# Tuning a minibinder against a DUF4363 domain-containing protein

Target, a DUF4363 domain-containing protein from a Pyrinomonadaceae bacterium: MKKLLLPIALLSCLAFAGCSKDAEIESFITEFETVTQTMTSKIESGDAEGAKKVFDEKKESLKASWDGIKGARGFQVSEESKKKLMASVTKNVTALSGAVMKGAMKGGNANDMKSLLKEYQDIFKM

Starting minibinder, 69 residues: DDMEEDLAELSAIVLELAVEGLDAALFLFSGPEPDDDDDDDDIREIARRAYLAIEEMLEQIRRLLRDRD

The site was a mostly helical surface mixing nonpolar and charged side chains, which the binder faced with two helices joined by a loop. All structures and binding effects here were computed, not measured. Each round changed the reference, meaning the best binder so far, and was compared with it.

## Round 1

Leu22Ser, Phe27Lys, Glu33Phe and Asp42Gln together were predicted to diminish binding and were dropped. Binder Glu33 and Asp42 had formed salt bridges with target Arg73 and Lys83, respectively, while Leu22 and Phe27 had only grazed the target. The variant could not be placed reliably. Removing those charge pairs may have hurt, but no change was isolated.

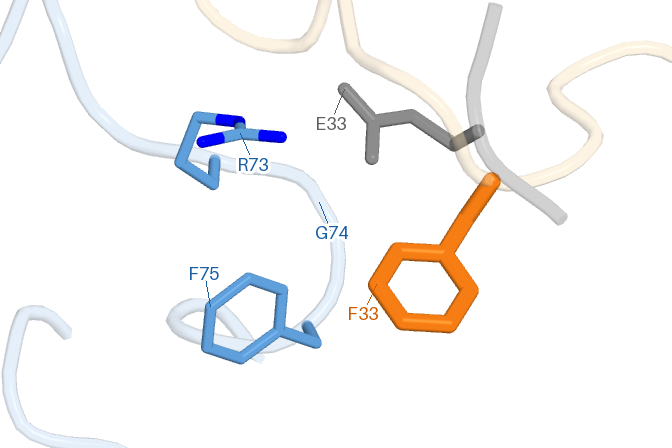
Glu33Phe beside target Arg73, Gly74 and Phe75, with the old side chain gray, the new one orange and target residues blue. Only one of the repeated predictions is pictured each time, with dashes for its possible hydrogen bonds; the text counts only contacts that most of the models share.

## Round 2

Leu28Ile, in helix 1, was predicted to be tolerated without benefit, so the reference stood. The beta-branched isoleucine kept leucine's contacts with target Ile69 and Lys70 and added Trp66, while binder Ile43 lost target Lys83.

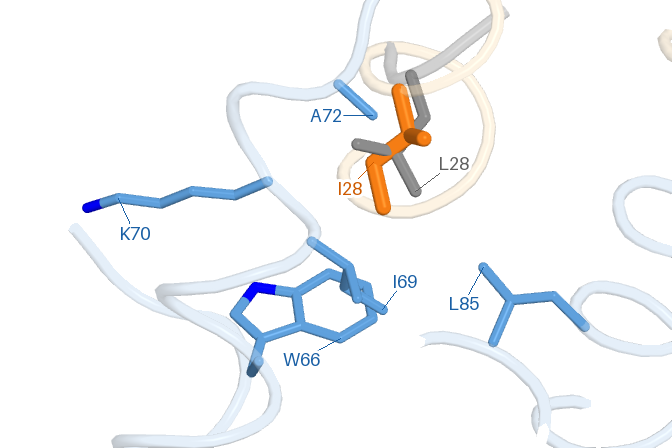
Leu28Ile among target Trp66, Ile69 and Lys70.

## Round 3

Ile54Gln, in helix 2, was predicted to destabilize the complex and was discarded. Isoleucine had just brushed target Val93 and Thr94, yet glutamine left no dependable binding mode. Such light contact hardly explains the loss; perhaps the polar amide disturbed the binder's own packing.

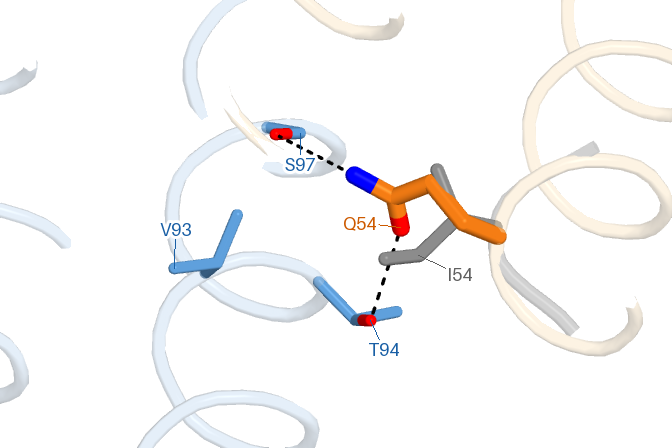
Ile54Gln near target Val93, Thr94 and Ser97.

## Round 4

Ser30Glu with Asp39Val was predicted to boost binding, and this variant became the reference. In helix 2, binder Asp39 had lain against the likewise negative target Glu79; valine made no lasting target contact. Neither serine nor glutamate at loop position 30 engaged the target steadily. Farther away, binder Met57 gained target Gly98, and binder Ile61 gained target Lys102. Relief of charge repulsion is plausible, although the changes were not separated.

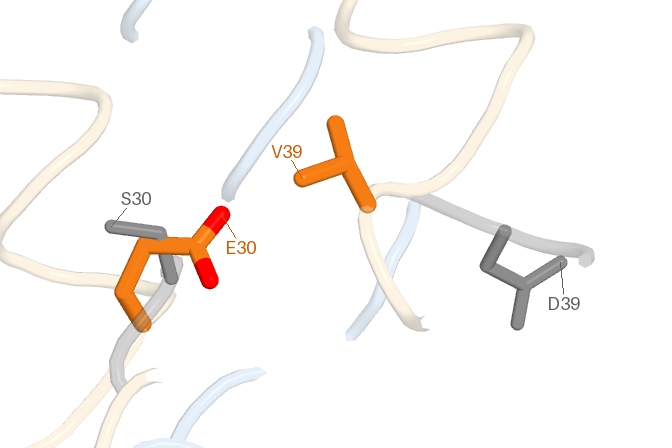
Asp39Val and Ser30Glu, with the old binder superimposed on the new pose.

## Round 5

Leu28Ile, tried on the updated reference, was predicted to be advantageous and was kept. Isoleucine again added target Trp66 to Ile69 and Lys70, while the recent contacts with target Gly98 and Lys102 disappeared. Packing against the aromatic ring may have helped, but the local contacts do not explain the difference from round 2.

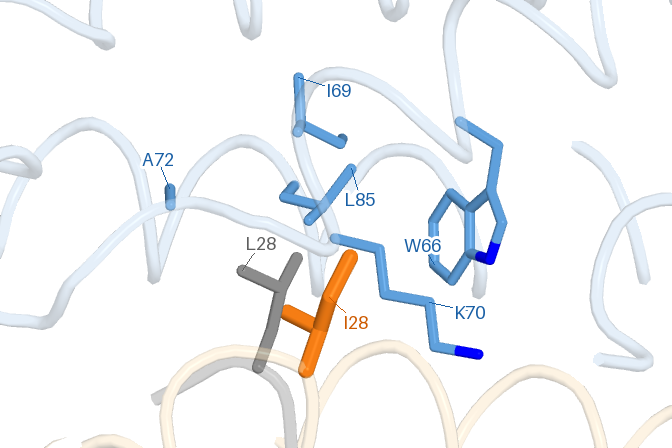
Leu28Ile with target Trp66, Ile69, Lys70 and Leu85.

## Round 6

Met3Leu plus Leu10Glu was predicted to be severely damaging, and neither was retained. In helix 1, binder Met3 had rested on target Met105, and binder Leu10 on target Met101, Met113 and Lys114. No convincing complex emerged. Burying a carboxylate among methionines was probably costly, though this round alone could not assign blame.

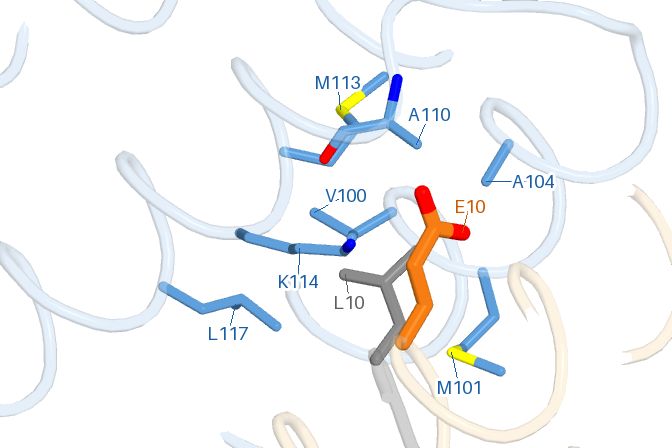
Leu10Glu, overlaid on the earlier pose, among target Met101, Met113 and Lys114.

## Round 7

Leu7Gln was predicted to diminish binding sharply, so leucine stayed. This helix 1 residue had packed against target Ala104 and Met105, and with glutamine the binder's placement became uncertain. Those nonpolar side chains offer an amide little to replace its hydrogen bonds with water, which likely explains the loss.

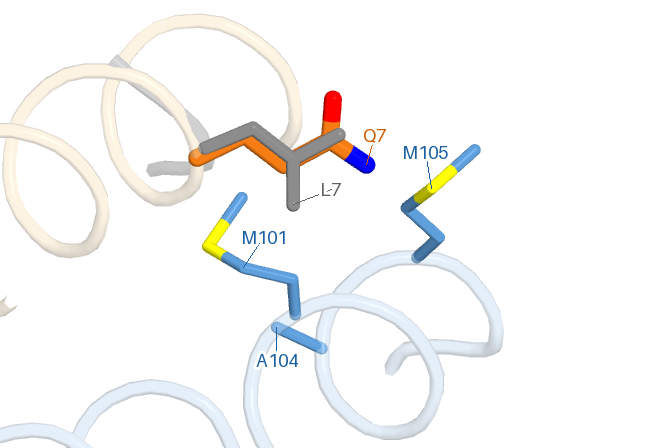
Leu7Gln facing target Met101, Ala104 and Met105.

## Round 8

The combination of Ala18Gln, Leu26Phe, Asp36Glu and Leu64Asn was predicted to destabilize the complex greatly and was set aside. Binder Ala18 and Leu26 had skimmed target Val93 and Met86, respectively, and binder Leu64 had leaned on target Met105. The loop's Asp36 had no regular partner. The variant found no reliable pose; crowding from larger side chains or lost nonpolar packing could each have contributed.

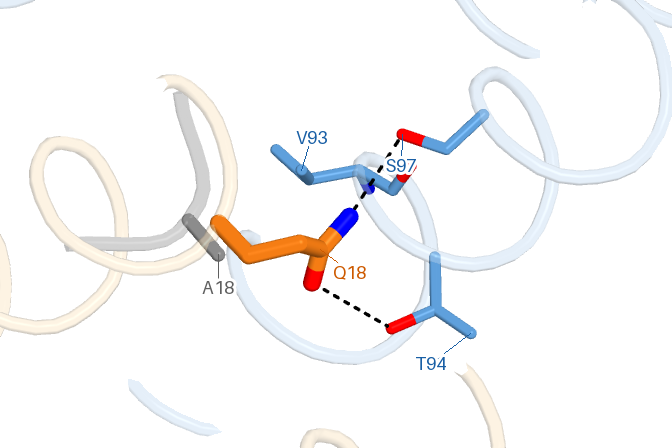
Ala18Gln near target Val93, Thr94 and Ser97.

## Round 9

Phe29Leu, at the end of helix 1, was predicted to be damaging, leaving the reference unchanged. The ring had reached into a pocket of target Ile25, Ala72, Val77, Lys82 and Leu85. Leucine kept target Lys82 and Leu85 and picked up Met86, but apparently filled the pocket less completely.

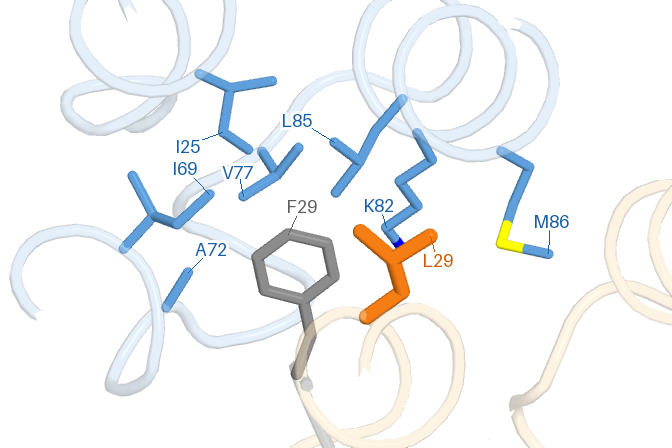
Phe29Leu among target Ile25, Ala72, Val77, Lys82, Leu85 and Met86.

## Round 10

Together, Ile13Leu, Glu16Tyr, Leu22Glu and Ala47Arg were predicted to diminish binding drastically and were rejected. Binder Ile13 had contacted target Lys114, Leu117 and Lys118, and binder Leu22 had covered target Val89 and Thr90. Binder Glu16 and Ala47 had lightly touched target Gln121 and Met86, respectively.

The variant docked differently, with positions 13, 16 and 22 disengaged. Its Arg47 lay against target Trp66, Phe124, Met126 and the similarly charged Lys70. A glutamate facing target Val89 may have disfavored the old pose, but the cause was not isolated.

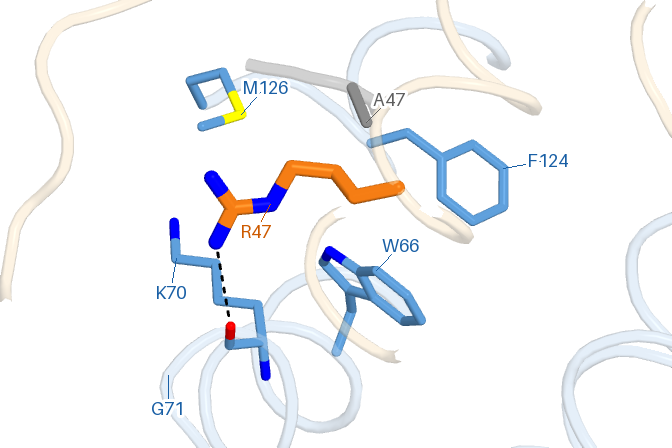
Ala47Arg near target Trp66, Lys70, Phe124 and Met126, with the old binder superimposed on the new pose.

## Round 11

Leu10Ala, Glu16Phe, Asp36Glu and Leu65Gln were predicted to be highly damaging as a set and went no further. No trustworthy pose remained. Binder Leu10 had nestled among target Met101, Met113 and Lys114, whereas the other replaced residues made marginal contact at most. Alanine probably left a gap there, consistent with round 6, although both rounds included other changes.

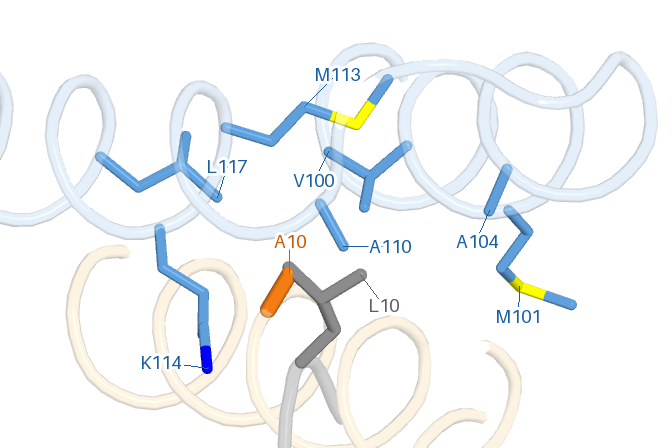
Leu10Ala among target Val100, Met101, Met113 and Lys114.

## Round 12

Ala50Asn, in helix 2, was predicted to destabilize the complex, so alanine remained. Both side chains met target Thr90, but binder Asp42 lost its packing and salt bridge with target Lys83. The larger, polar residue may have nudged the helix out of position.

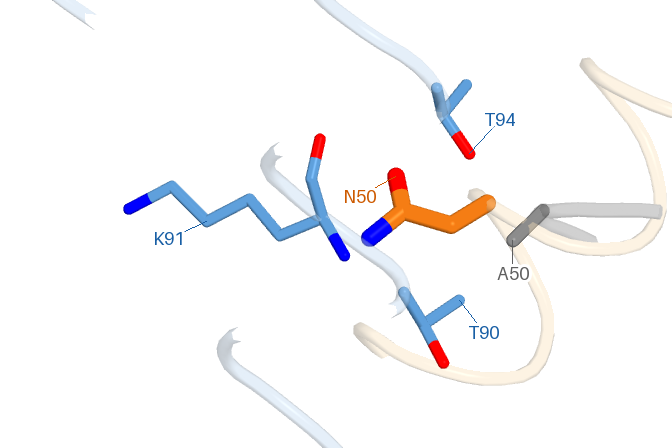
Ala50Asn near target Thr90, Lys91 and Thr94, with the old binder overlaid on the new pose.

## Round 13

Leu22Phe was predicted to boost binding strongly and entered the reference. From helix 1, the ring retained target Val89 and Thr90 and extended to Val93. Binder Ile28 gained target Leu85, binder Ile43 gained target Met86, and binder Ile46 traded target Lys83 for Thr90. The broader nonpolar side chain seemingly improved the fit across the middle of the site.

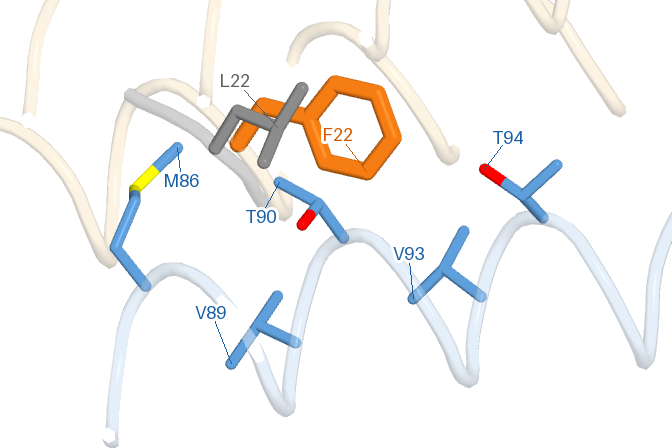
Leu22Phe against target Val89, Thr90 and Val93.

## Round 14

Ile61Tyr, in helix 2, was predicted to be neutral and was not adopted. Tyrosine preserved contact with target Met101 and Met105, packed against target Lys102 and hydrogen-bonded to its backbone. Binder Ala25 also gained target Met86. However, binder Met57 lost target Met101, and binder Glu16 lost a backbone hydrogen bond to target Gln121, possibly cancelling the gains.

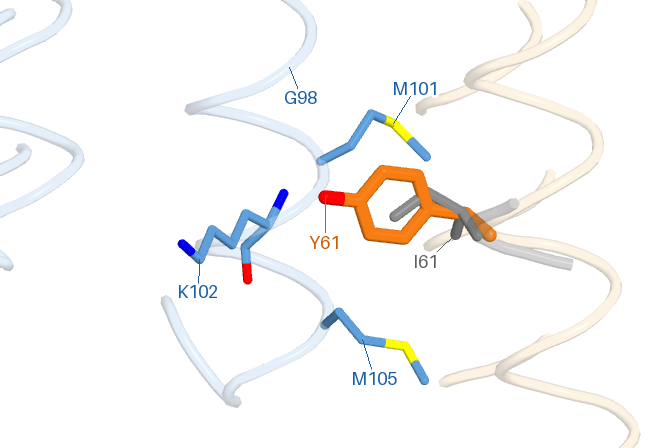
Ile61Tyr beside target Met101, Lys102 and Met105.

## Round 15

With Ile13Val, predicted binding was essentially unchanged, and isoleucine stayed. The shorter valine still reached target Lys114, Leu117 and Lys118, which apparently sufficed. Binder Ala25 gained target Met86, while target Lys114 lost its salt bridge with binder Asp6 and its packing with binder Glu9. Binder Glu16 again lost its backbone hydrogen bond.

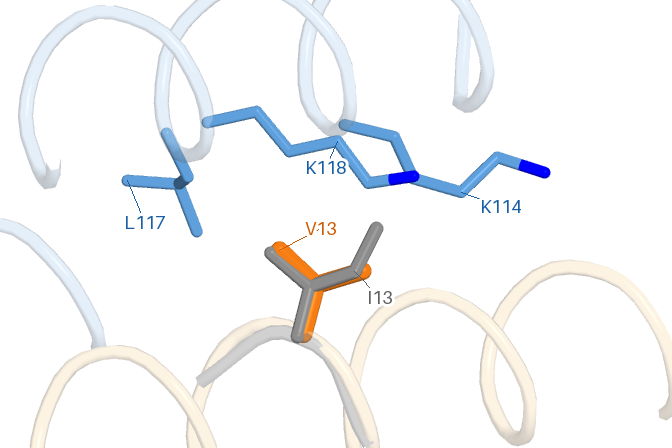
Ile13Val facing target Lys114, Leu117 and Lys118.

## Round 16

Met3Leu alone was predicted to be tolerated, without displacing the reference. Methionine had packed against target Met105, whereas leucine only grazed target Ala104 and Met105. This terminal contact thus seemed dispensable, pointing to Leu10Glu as the likelier problem in round 6.

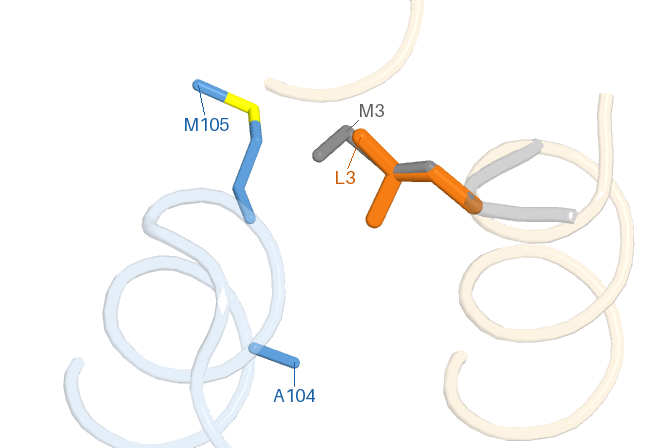
Met3Leu near target Ala104 and Met105.

## Round 17

Glu20Lys, Ala24Asn, Phe29Leu and Gly31Asp were jointly predicted to stabilize the complex, and all were carried forward. Binder Glu20 had packed against target Gln121 and Lys125; lysine kept the former and hydrogen-bonded to it. Binder position 24 gave up target Trp66 for Met126 and a hydrogen bond to the backbone of target Phe124, a suitable partner for an amide.

Binder Leu29 packed as in round 9 but added a backbone hydrogen bond to target Lys82. In the loop, where glycine had no steady partner, Asp31 brushed target Arg73, Gly74 and Lys82. Binder Phe27 gained target Arg73 and Met126, binder Ala25 swapped target Val89 for Met86, and binder Ile28 lost target Leu85. Because Phe29Leu alone had been unfavorable, its new context probably compensated, though no single change can be credited.

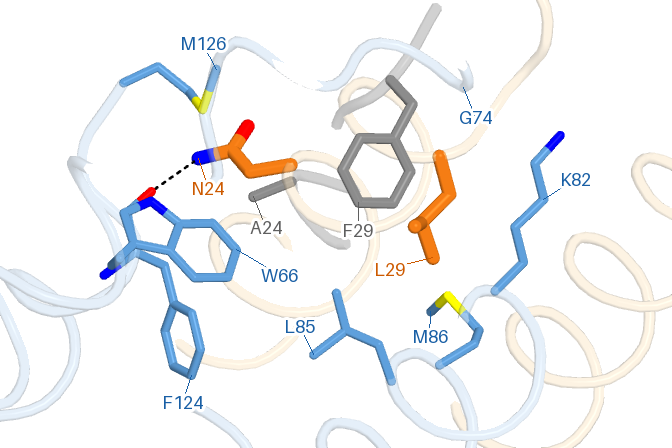
Phe29Leu and Ala24Asn with target Trp66, Lys82, Leu85, Phe124 and Met126.

## Round 18

Ile61Tyr, repeated in this background, was predicted to make little difference and was left out. Isoleucine already reached target Met101, Lys102 and Met105, so the ring added no partner. Binder Met3 and Leu64 lost target Met105, and binder Met57 lost target Met101, without evident cost.

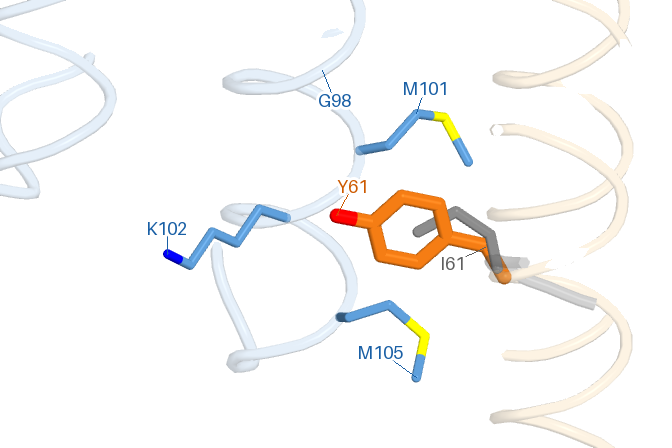
Ile61Tyr among target Gly98, Met101, Lys102 and Met105.

## Round 19

Val14Leu, in helix 1, was predicted to destabilize the complex severely, so valine was retained. Leucine kept valine's contacts with target Ser97 and Met101 and added Leu117. These contacts do not explain the loss, though the longer side chain may have crowded a tight space.

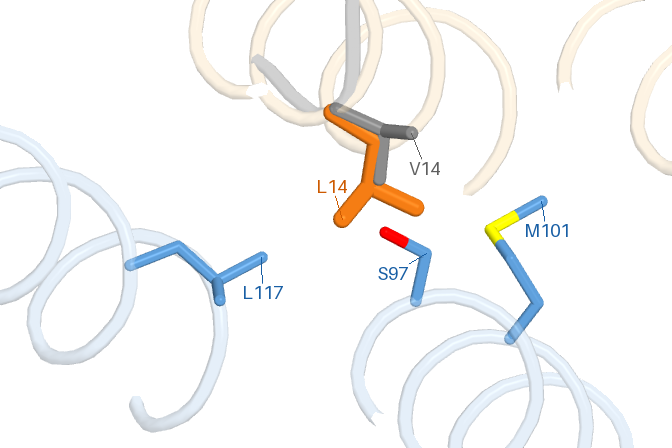
Val14Leu beside target Ser97, Met101 and Leu117.

## The final design

The best design came from round 17 and was predicted to bind far better than the start. It carried Glu20Lys, Leu22Phe, Ala24Asn, Leu28Ile, Phe29Leu, Ser30Glu, Gly31Asp and Asp39Val.

Final sequence: DDMEEDLAELSAIVLELAVKGFDNALFILEDPEPDDDDVDDDIREIARRAYLAIEEMLEQIRRLLRDRD

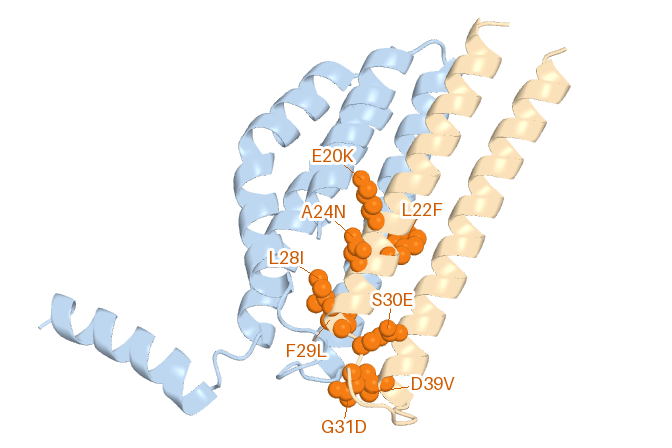
The whole final complex, with the target pale blue, the binder pale orange and side chains that differ from the start as orange spheres.

## What this target wants from a binder

The predictions favored a closely fitted nonpolar face on helix 1. Binder Leu7 and Leu10 covered the methionine-rich patch around target Met101, and position 14 preferred valine to leucine. Phenylalanine at 22, over target Val89 and Val93, gave the clearest single gain, while isoleucine at 28 helped in one of two backgrounds. On helix 2, the predictions preferred small Ala50 and nonpolar Ile54. Binder positions 3, 13 and 61 accepted other largely nonpolar side chains without benefit.

Around that face, the favored design kept salt bridges from binder Asp6 and Glu9 to target Lys114, and from binder Asp42 to target Lys83. The binder's hydrogen-bonding Lys20 and Asn24 had support only as a group with Leu29 and Asp31.

The predictions argued against glutamine at binder positions 7 and 54, the larger residues tried at 14 and 50, and shrinking Phe29 on its own. Less directly, they discouraged small or charged residues at 10 and 22, and an acid at 39 beside target Glu79.